The target is a ChsH2 rubredoxin-like zinc ribbon domain-containing protein from Thermoplasma. Its binding site combines largely hydrophobic strands with loops carrying aromatic and charged side chains, and a 78-residue minibinder meets it mainly through two helices.

Target sequence: MKAMPEYIARDEKTNNALLVDMRNLSIKYRIPVSRIEKFYDGLDHGVIMGTRCPVCGARFFPPQAWCSECGYSGDMEFYQLDTHGHLLTFTRIFAKPKSFSGFGDYTVGIAHLDRENLNVLAWIDASIDKPQVGMDVVIKVEKRKEDGATIYLISRP

Starting binder sequence: GDAAEMLEKFMDALKDFQLAASQNPGPNELVVDFDVDEDDAEAVREGAQKRIALFRLANRGRDFTITIRINVKDDDDQ

Co-folded model of the target and the binder:
Amino acid sequence: MKAMPEYIARDEKTNNALLVDMRNLSIKYRIPVSRIEKFYDGLDHGVIMGTRCPVCGARFFPPQAWCSECGYSGDMEFYQLDTHGHLLTFTRIFAKPKSFSGFGDYTVGIAHLDRENLNVLAWIDASIDKPQVGMDVVIKVEKRKEDGATIYLISRP
Amino acid sequence: GDAAEMLEKFMDALKDFQLAASQNPGPNELVVDFDVDEDDAEAVREGAQKRIALFRLANRGRDFTITIRINVKDDDDQ
């Protein structure tokens, strides 16, 4: 049996891969991810995978396990994305805390991957101090400190 | 703050949801309960709505149902 990261578990009855996030008591979940396991295998190797339809060539991110362009529902091809692109939009969220209002890194955005013509929703890495629409970005893979999960971020090239 | 942490976790849940939802055409539904102090409720609602708007922009052409519930904790829970 292949060793899975602790954020990927197995359902005892179905043996389906489950994405697990138990970091916060108010938001905990286990989500089946069996049909996109290759995406998570790629993340653990520093690679962002998308899918492409073997029939019509349509590309997808998130990595769709079916083709919404032509209706093909067999095995989609997982492939490594070119992660270079530009920032389409972002939001800097300042929840109104009771105690403190410093500038933080609570910024999420959408990057457009120029050669793939695909959009990626992700946290914006701290290396981007002043996000600006249109700036050049890449998607970078990192380990999340809290639980060791492998995640992806919008970052400077 | 608690509200910022909840919204950070909510954004991560949305990211995980879009990936999981890519496995099947649908229906794809997400329901999230926020247990908040009264004075944080509006900030959490607004923050969650902004994050949902980004999520929908990134996932145009897909049909998602996302429900947030704002549950205000009473003083005994503090």
């Amino acid at each position: 049996m292949k060793a899975m990261p602790e954020y990927i578990a197995r359902d005892e009855k179905t043996n389906n891969a489950l994405l697990v996030d138990m970091r916060n008591l108010s938001i905990k979940y286990r989500i089946p991810v069996s049909r996109i396991e290759k995406f998570y295998d790629g993340l653990d190797h520093g690679v962002i995978m998308g899918t492409r339809c073997p029939v019509c060539g349509a590309r997808f991110f998130p990595p769709q396990a079916w083709c919404s362009e032509c209706g093909y529902s067999g095995d989609m091809e997982f492939y490594q994305l070119d992660t270079h692109g530009h920032l389409l939009t972002f939001t800097r969220i300042f929840a109104k805390p009771k105690s403190f209002s410093g500038f933080g890194d609570y910024t999420v955005g959408i990057a457009h991957l120029d050669r793939e013509n695909l959009n990626v929703l992700a946290w914006i890495d701290a290396s981007i101090d002043k996000p600006q629409v249109g700036m050049d970005v890449v998607i970078k893979v990192e380990k999340r400190k809290e639980d060791g999960a492998t995640i992806y971020l919008i970052s400077r090239p | 703050g608690d509200a910022a942490e909840m919204l950070e976790k909510f954004m991560d849940a949305l990211k995980d949801f879009q990936l999981a939802a890519s496995q099947n055409p649908g229906p794809n539904e997400l329901v999230v309960d926020f247990d908040v102090d009264e004075d944080d409720a509006e900030a959490v609602r607004e923050g969650a709505q902004k994050r949902i708007a980004l999520f929908r922009l990134a996932n145009r052409g897909r049909d998602f149902t996302i429900t947030i519930r704002i549950n205000v904790k009473d003083d005994d829970d503090q």

All structures and outcomes here are computed predictions, and none comes from an experiment. Each trial changes the working design, the best binder so far, and is compared with it.

## Trial 1: Gln23Met and Asp33His

The Gln23Met, Asp33His variant is predicted to bind far less tightly than the starting design. At the end of helix 1, binder Gln23 hydrogen-bonds to the backbone of target Pro32, Ser34 and Arg35, which methionine's side chain cannot replicate. Binder Asp33 only grazes target Ser26. The variant has no reliable placement on the target, so blaming the lost glutamine is an inference.

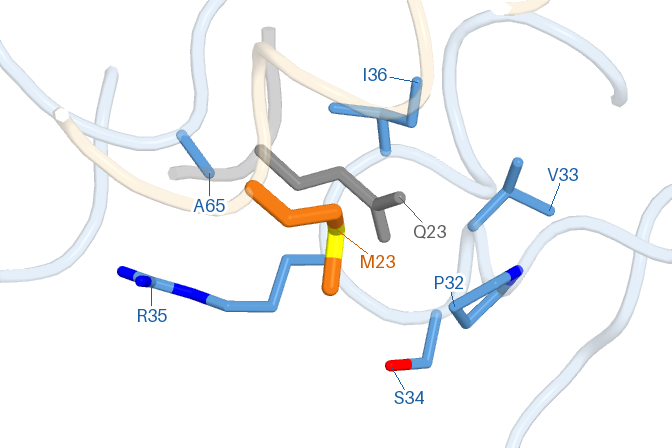
Gln23Met beside target Pro32, Ser34 and Arg35, with the old side chain gray, the new one orange and target residues blue. Dashes in these pictures mark polar contacts in a single prediction; only those that persist from model to model count as bonds in the text.

## Trial 2: Ser22Leu and Ala43Glu

Together, Ser22Leu and Ala43Glu seem to hurt predicted binding badly. Binder Ser22 nestles against target Pro62 and Gln64 and hydrogen-bonds to the Pro63 backbone, while binder Ala43 has no lasting contact. No dependable complex emerges, perhaps because leucine is too bulky for this loop.

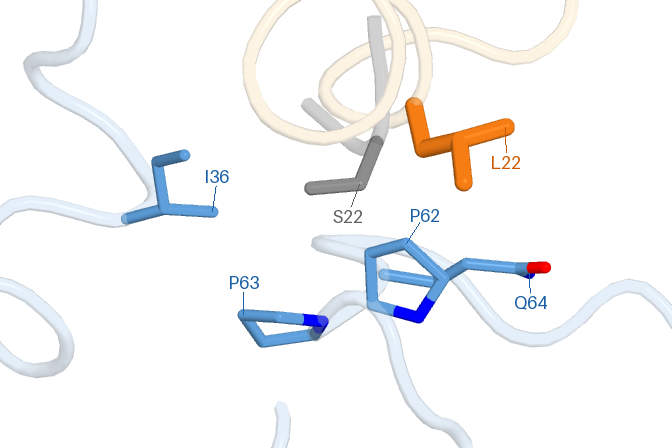
Ser22Leu beside target Pro62, Pro63 and Gln64.

## Trial 3: Ala13Asp and Gln23Val

Ala13Asp with Gln23Val is strongly unfavorable for modelled binding. Aspartate puts a charge where binder Ala13 rests on target Tyr29, and valine removes the glutamine's hydrogen-bonding amide. The variant's position is too uncertain to reveal new contacts.

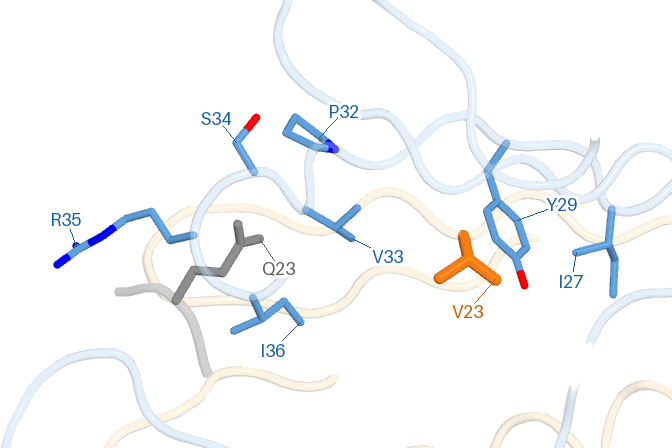
Gln23Val, laid onto the earlier design's pose, near target Pro32, Ser34 and Arg35.

## Trial 4: Glu8Arg

Taken alone, the Glu8Arg variant is expected to bind more tightly than the working design. The glutamate in helix 1 lies against target Trp123. Arginine keeps that contact, reaches target Tyr106 and forms a salt bridge with Glu146, gains that plausibly outweigh the nearby positive charge of target Arg23. The change is carried forward.

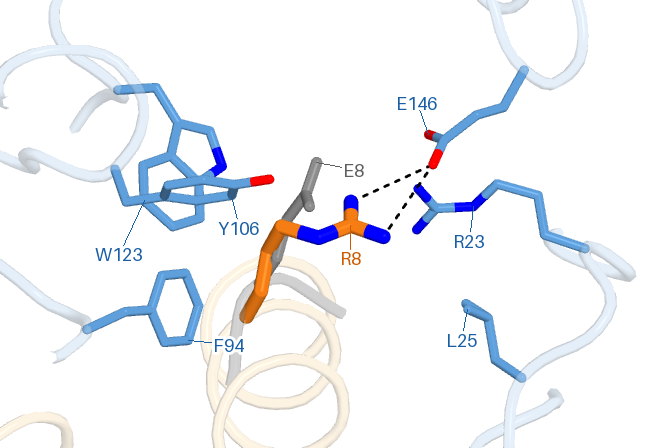
Glu8Arg among target Arg23, Tyr106, Trp123 and Glu146.

## Trial 5: Ala20Val and Ala21Val

The Ala20Val and Ala21Val changes appear to weaken predicted binding greatly. Both alanines have little contact, whereas binder Val20 presses on target Ile31 and binder Val21 brushes target Trp66. Other helix 1 residues lose target Tyr29, Phe39 and Ala122 despite gains elsewhere, suggesting that the branched side chains disturb how the helix sits.

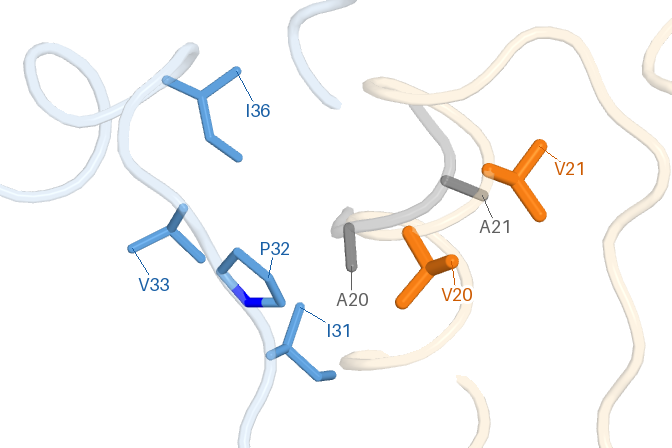
Ala20Val and Ala21Val with target Ile31, Pro32, Val33 and Ile36.

## Trial 6: Asp16Glu and Leu57Gln

Asp16Glu with Leu57Gln is unfavorable for computed binding. Binder Asp16 touches target Leu19 and hydrogen-bonds to Tyr29, but the longer glutamate only skims target Tyr29 and Tyr40. The binder shifts, and its Asp12 loses a salt bridge to target Arg23. Binder Gln57 still meets target Ile110, though as a more polar partner, so either change could contribute.

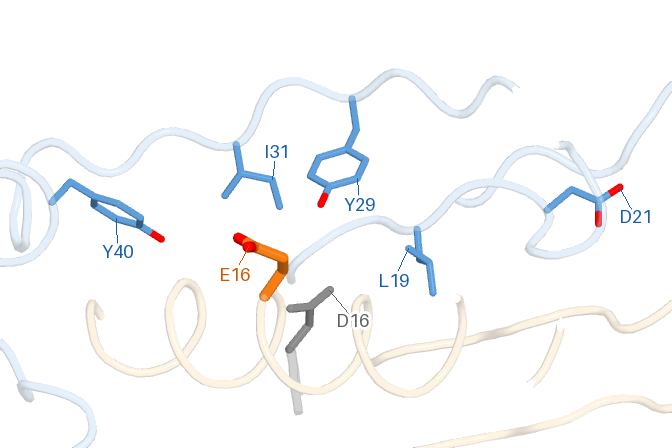
Asp16Glu near target Leu19, Asp21, Tyr29 and Tyr40.

## Trial 7: Arg62Ala

On its own, Arg62Ala is predicted to loosen binding. This binder loop arginine lies against target Trp66, while alanine makes no stable contact. Losing that packing against an aromatic ring is the likely cost.

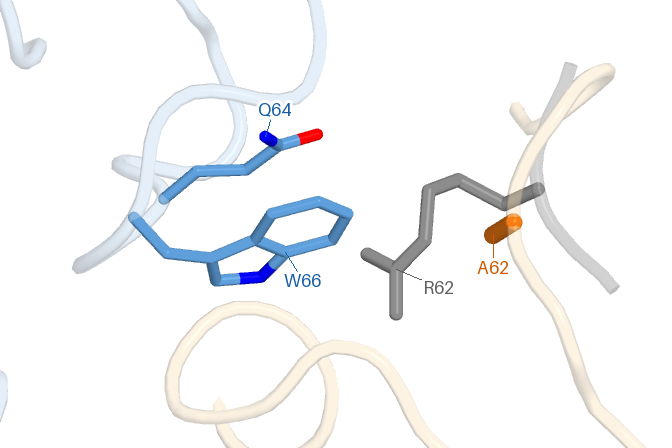
Arg62Ala beside target Gln64 and Trp66.

## Trial 8: Gln23Leu and Val32Trp

Gln23Leu and Val32Trp seem to do great harm to modelled binding. Binder Trp32, like the valine, contacts target Ile27. Binder Leu23 still touches target Arg35 and Ile36, but the glutamine's hydrogen bonds vanish, as does the bond from binder Asn24 to target Arg35. Packing alone apparently cannot satisfy this loop's exposed backbone.

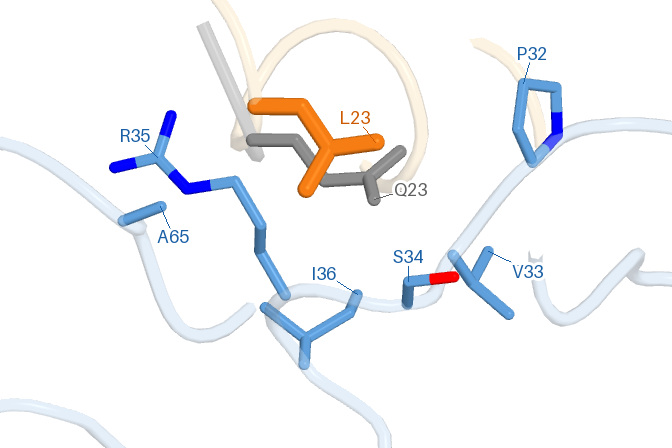
Gln23Leu beside target Pro32, Ser34, Arg35 and Ile36.

## Trial 9: Leu7Ala and Met11Arg

Leu7Ala with Met11Arg is highly unfavorable for predicted binding. Binder Met11 covers target Val108, Leu121 and Trp123, of which arginine retains only Trp123. Binder position 7 trades target Phe94 for Phe103, and other contacts rearrange. A charge probably suits this hydrophobic patch poorly, though shrinking the leucine may also matter.

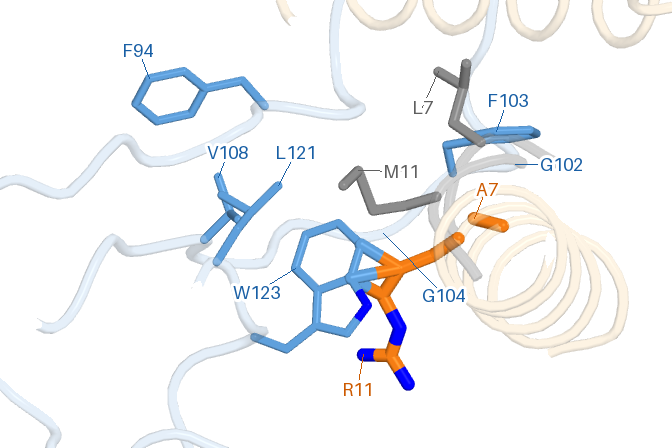
Met11Arg and Leu7Ala with target Phe94, Phe103, Val108, Leu121 and Trp123.

## Trial 10: Ala13Glu and Lys15Leu

The Ala13Glu, Lys15Leu variant is computed to bind more tightly than the working design. Binder position 13 stays on target Tyr29, while position 15 moves from target Ala122 and Tyr152 to Leu121 and Trp123. Leucine plausibly suits these nonpolar surroundings better than lysine, but neither change is tested alone. Both are kept.

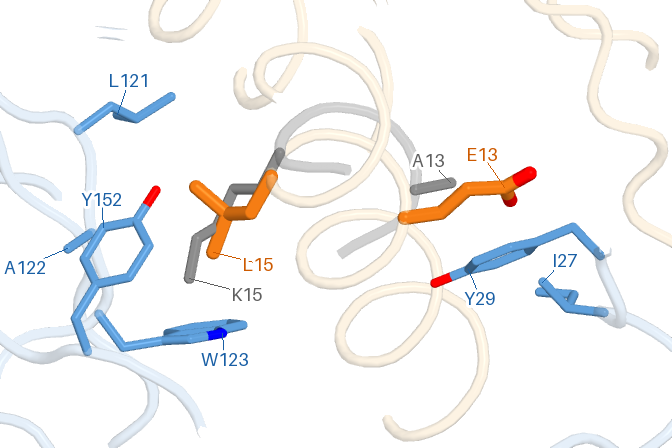
Lys15Leu and Ala13Glu with target Tyr29, Leu121, Ala122, Trp123 and Tyr152.

## Trial 11: Ser22Gly and Arg51Leu

Ser22Gly and Arg51Leu seem to help predicted binding. Glycine gives up serine's side-chain contacts but keeps the backbone hydrogen bond to target Ala65. Binder Asn24 gains a hydrogen bond to target Trp66, and binder Arg62 reaches target Pro62, hinting at a closer fit. In helix 2, leucine replaces arginine against hydrophobic target Ile93. Either could explain the gain, and both join the working design.

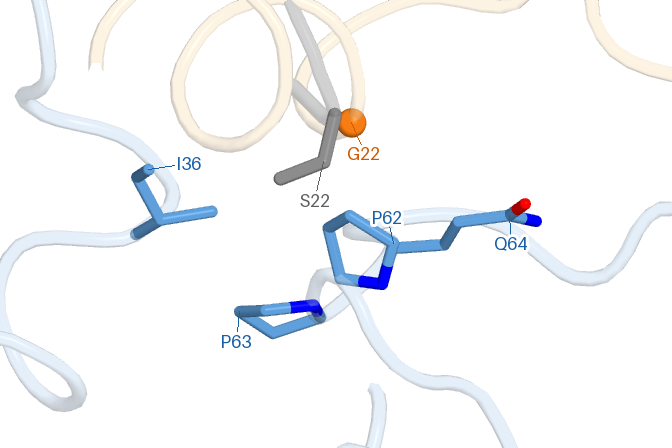
Ser22Gly beside target Pro62, Pro63 and Gln64.

## Trial 12: Lys9Gln and Leu19Ile

Lys9Gln with Leu19Ile is roughly neutral for modelled binding. Binder position 9 loses its salt bridge to target Asp21 but escapes the like charge of Arg23, settling on Leu25. Binder position 19 keeps target Phe39 and swaps Pro63 and Tyr152 for Tyr40 and Phe61. Gains and losses may cancel, and neither change is kept.

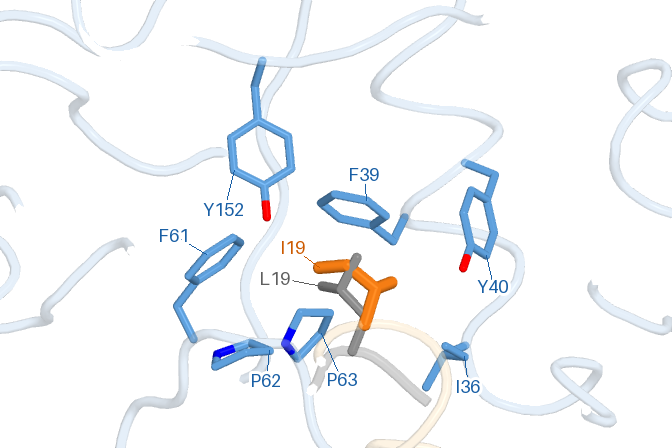
Leu19Ile among target Phe39, Tyr40, Phe61, Pro63 and Tyr152.

## Trial 13: Glu13Gln and Leu19Tyr

The Glu13Gln, Leu19Tyr variant is expected to bind far less tightly than the working design. Binder Gln13 stays on target Tyr29, and binder Tyr19 keeps target Phe39 while adding a hydrogen bond to Tyr152. However, binder Gln18 and Leu54 both leave target Leu121. The larger ring may crowd the pocket, though the contacts do not fully explain so large a drop.

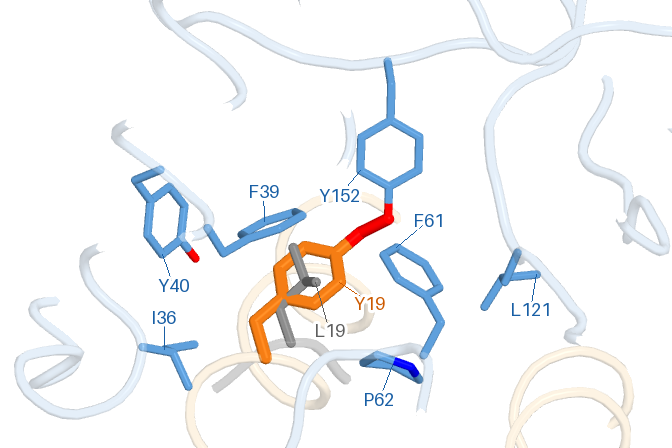
Leu19Tyr among target Phe39, Pro62, Leu121 and Tyr152.

## Trial 14: Asp40Glu and Leu57Phe

Asp40Glu and Leu57Phe seem to do little to predicted binding. Binder position 40 loses its salt bridge to target Lys96, while phenylalanine takes over leucine's contact with target Ile110. The bridge may be dispensable, or its loss offset. The working design stands.

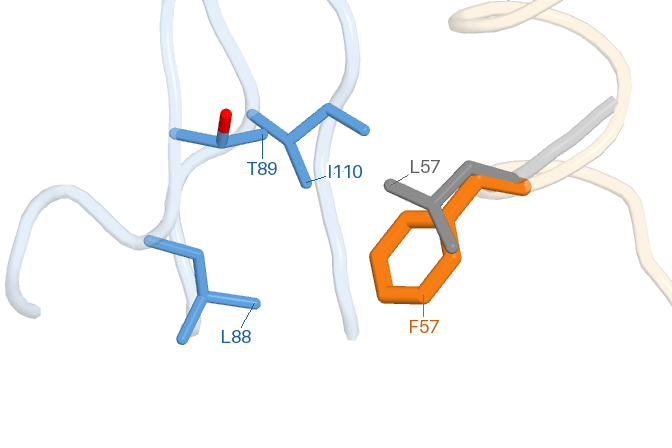
Leu57Phe near target Leu88, Thr89 and Ile110.

## Trial 15: Lys9Glu and Lys50Arg

Lys9Glu with Lys50Arg is about neutral for computed binding. Binder position 9 switches its salt bridge from target Asp21 to Lys28. Binder Arg50 hydrogen-bonds to the backbone of target Arg92, which lysine hardly reaches, but binder Arg8 loses target Glu146. This looks like an even trade and is not adopted.

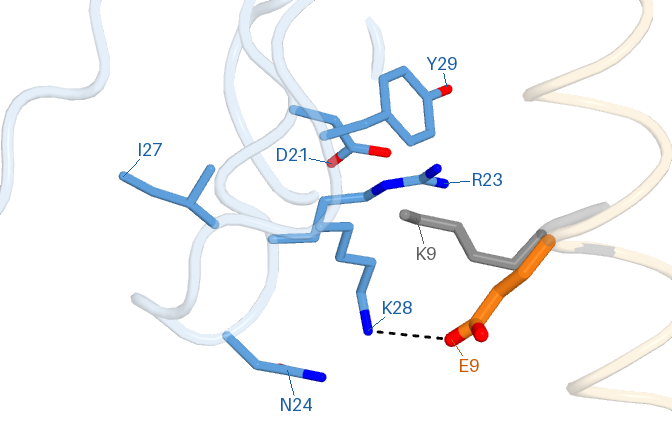
Lys9Glu near target Asp21, Arg23, Ile27 and Lys28.

## Trial 16: Ala3Lys and Asp39Thr

The Ala3Lys, Asp39Thr variant is predicted to bind about as tightly as the working design, which stays unchanged. Binder position 3 grazes target Phe94 instead of Ala95, and binder position 39 loses a faint contact with target Lys96. Both probably lie too near the edge to matter much.

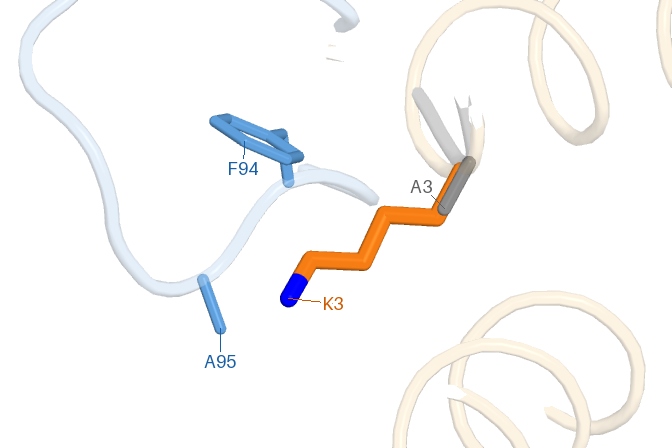
Ala3Lys beside target Phe94 and Ala95.

## Trial 17: Leu7Trp and Asp40Trp

Leu7Trp and Asp40Trp appear to hurt modelled binding. Binder Trp7 keeps target Ile93 and adds Ala95, while binder Trp40 replaces the salt bridge to target Lys96 with packing along that loop. Farther away, binder Gln18 loses target Leu121 and binder Asn24 loses its bond to target Trp66, so the added bulk may unseat the binder.

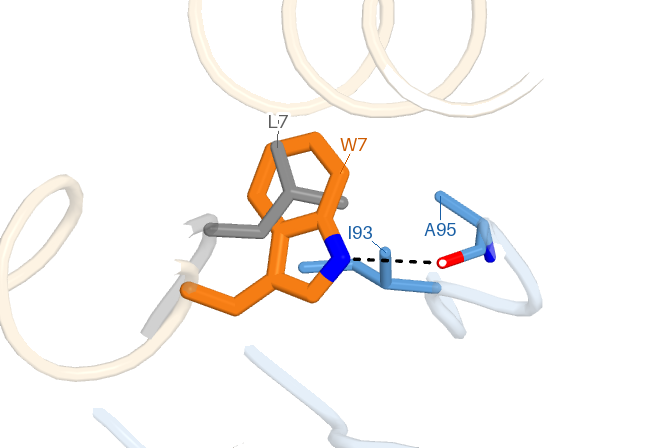
Leu7Trp near target Ile93 and Ala95, with the old binder laid onto the new pose.

## The resulting design

The best design carries Glu8Arg, Ala13Glu, Lys15Leu, Ser22Gly and Arg51Leu. It is predicted to bind far better than the starting binder, with a confidently modelled interface.

Final binder sequence: GDAAEMLRKFMDELLDFQLAAGQNPGPNELVVDFDVDEDDAEAVREGAQKLIALFRLANRGRDFTITIRINVKDDDDQ

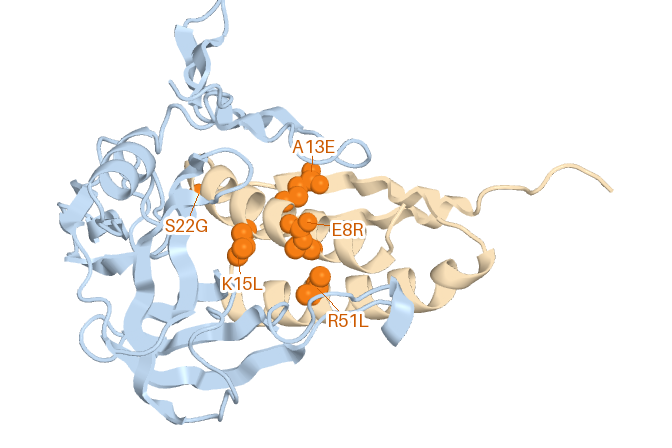
The whole final complex, with the target pale blue, the binder pale orange and side chains that differ from the start as orange spheres.

The predictions favor a hydrophobic center, with binder Met11, Leu15 and Leu54 covering the target strands around Val108, Leu121 and Trp123, and binder Leu51 on target Ile93. Binder position 19 appears to suit leucine or isoleucine against target Phe39, and position 57 leucine or phenylalanine against target Ile110.

Around that center, they favor binder Gln23 for bonding to the target's loop backbone, a very small residue at 22, and the short Asp16 against target Tyr29. These preferences are inferred from paired changes. Single changes support binder Arg8, beside target Tyr106, Trp123 and Glu146, and binder Arg62, against the target loop holding Pro62 and Trp66. Binder positions 3, 9 and 39 look tolerant.

The same predictions argue against nonpolar replacements at binder position 23, a charge at 11, tyrosine at 19, extra bulk at 20 to 22, and paired tryptophans at 7 and 40.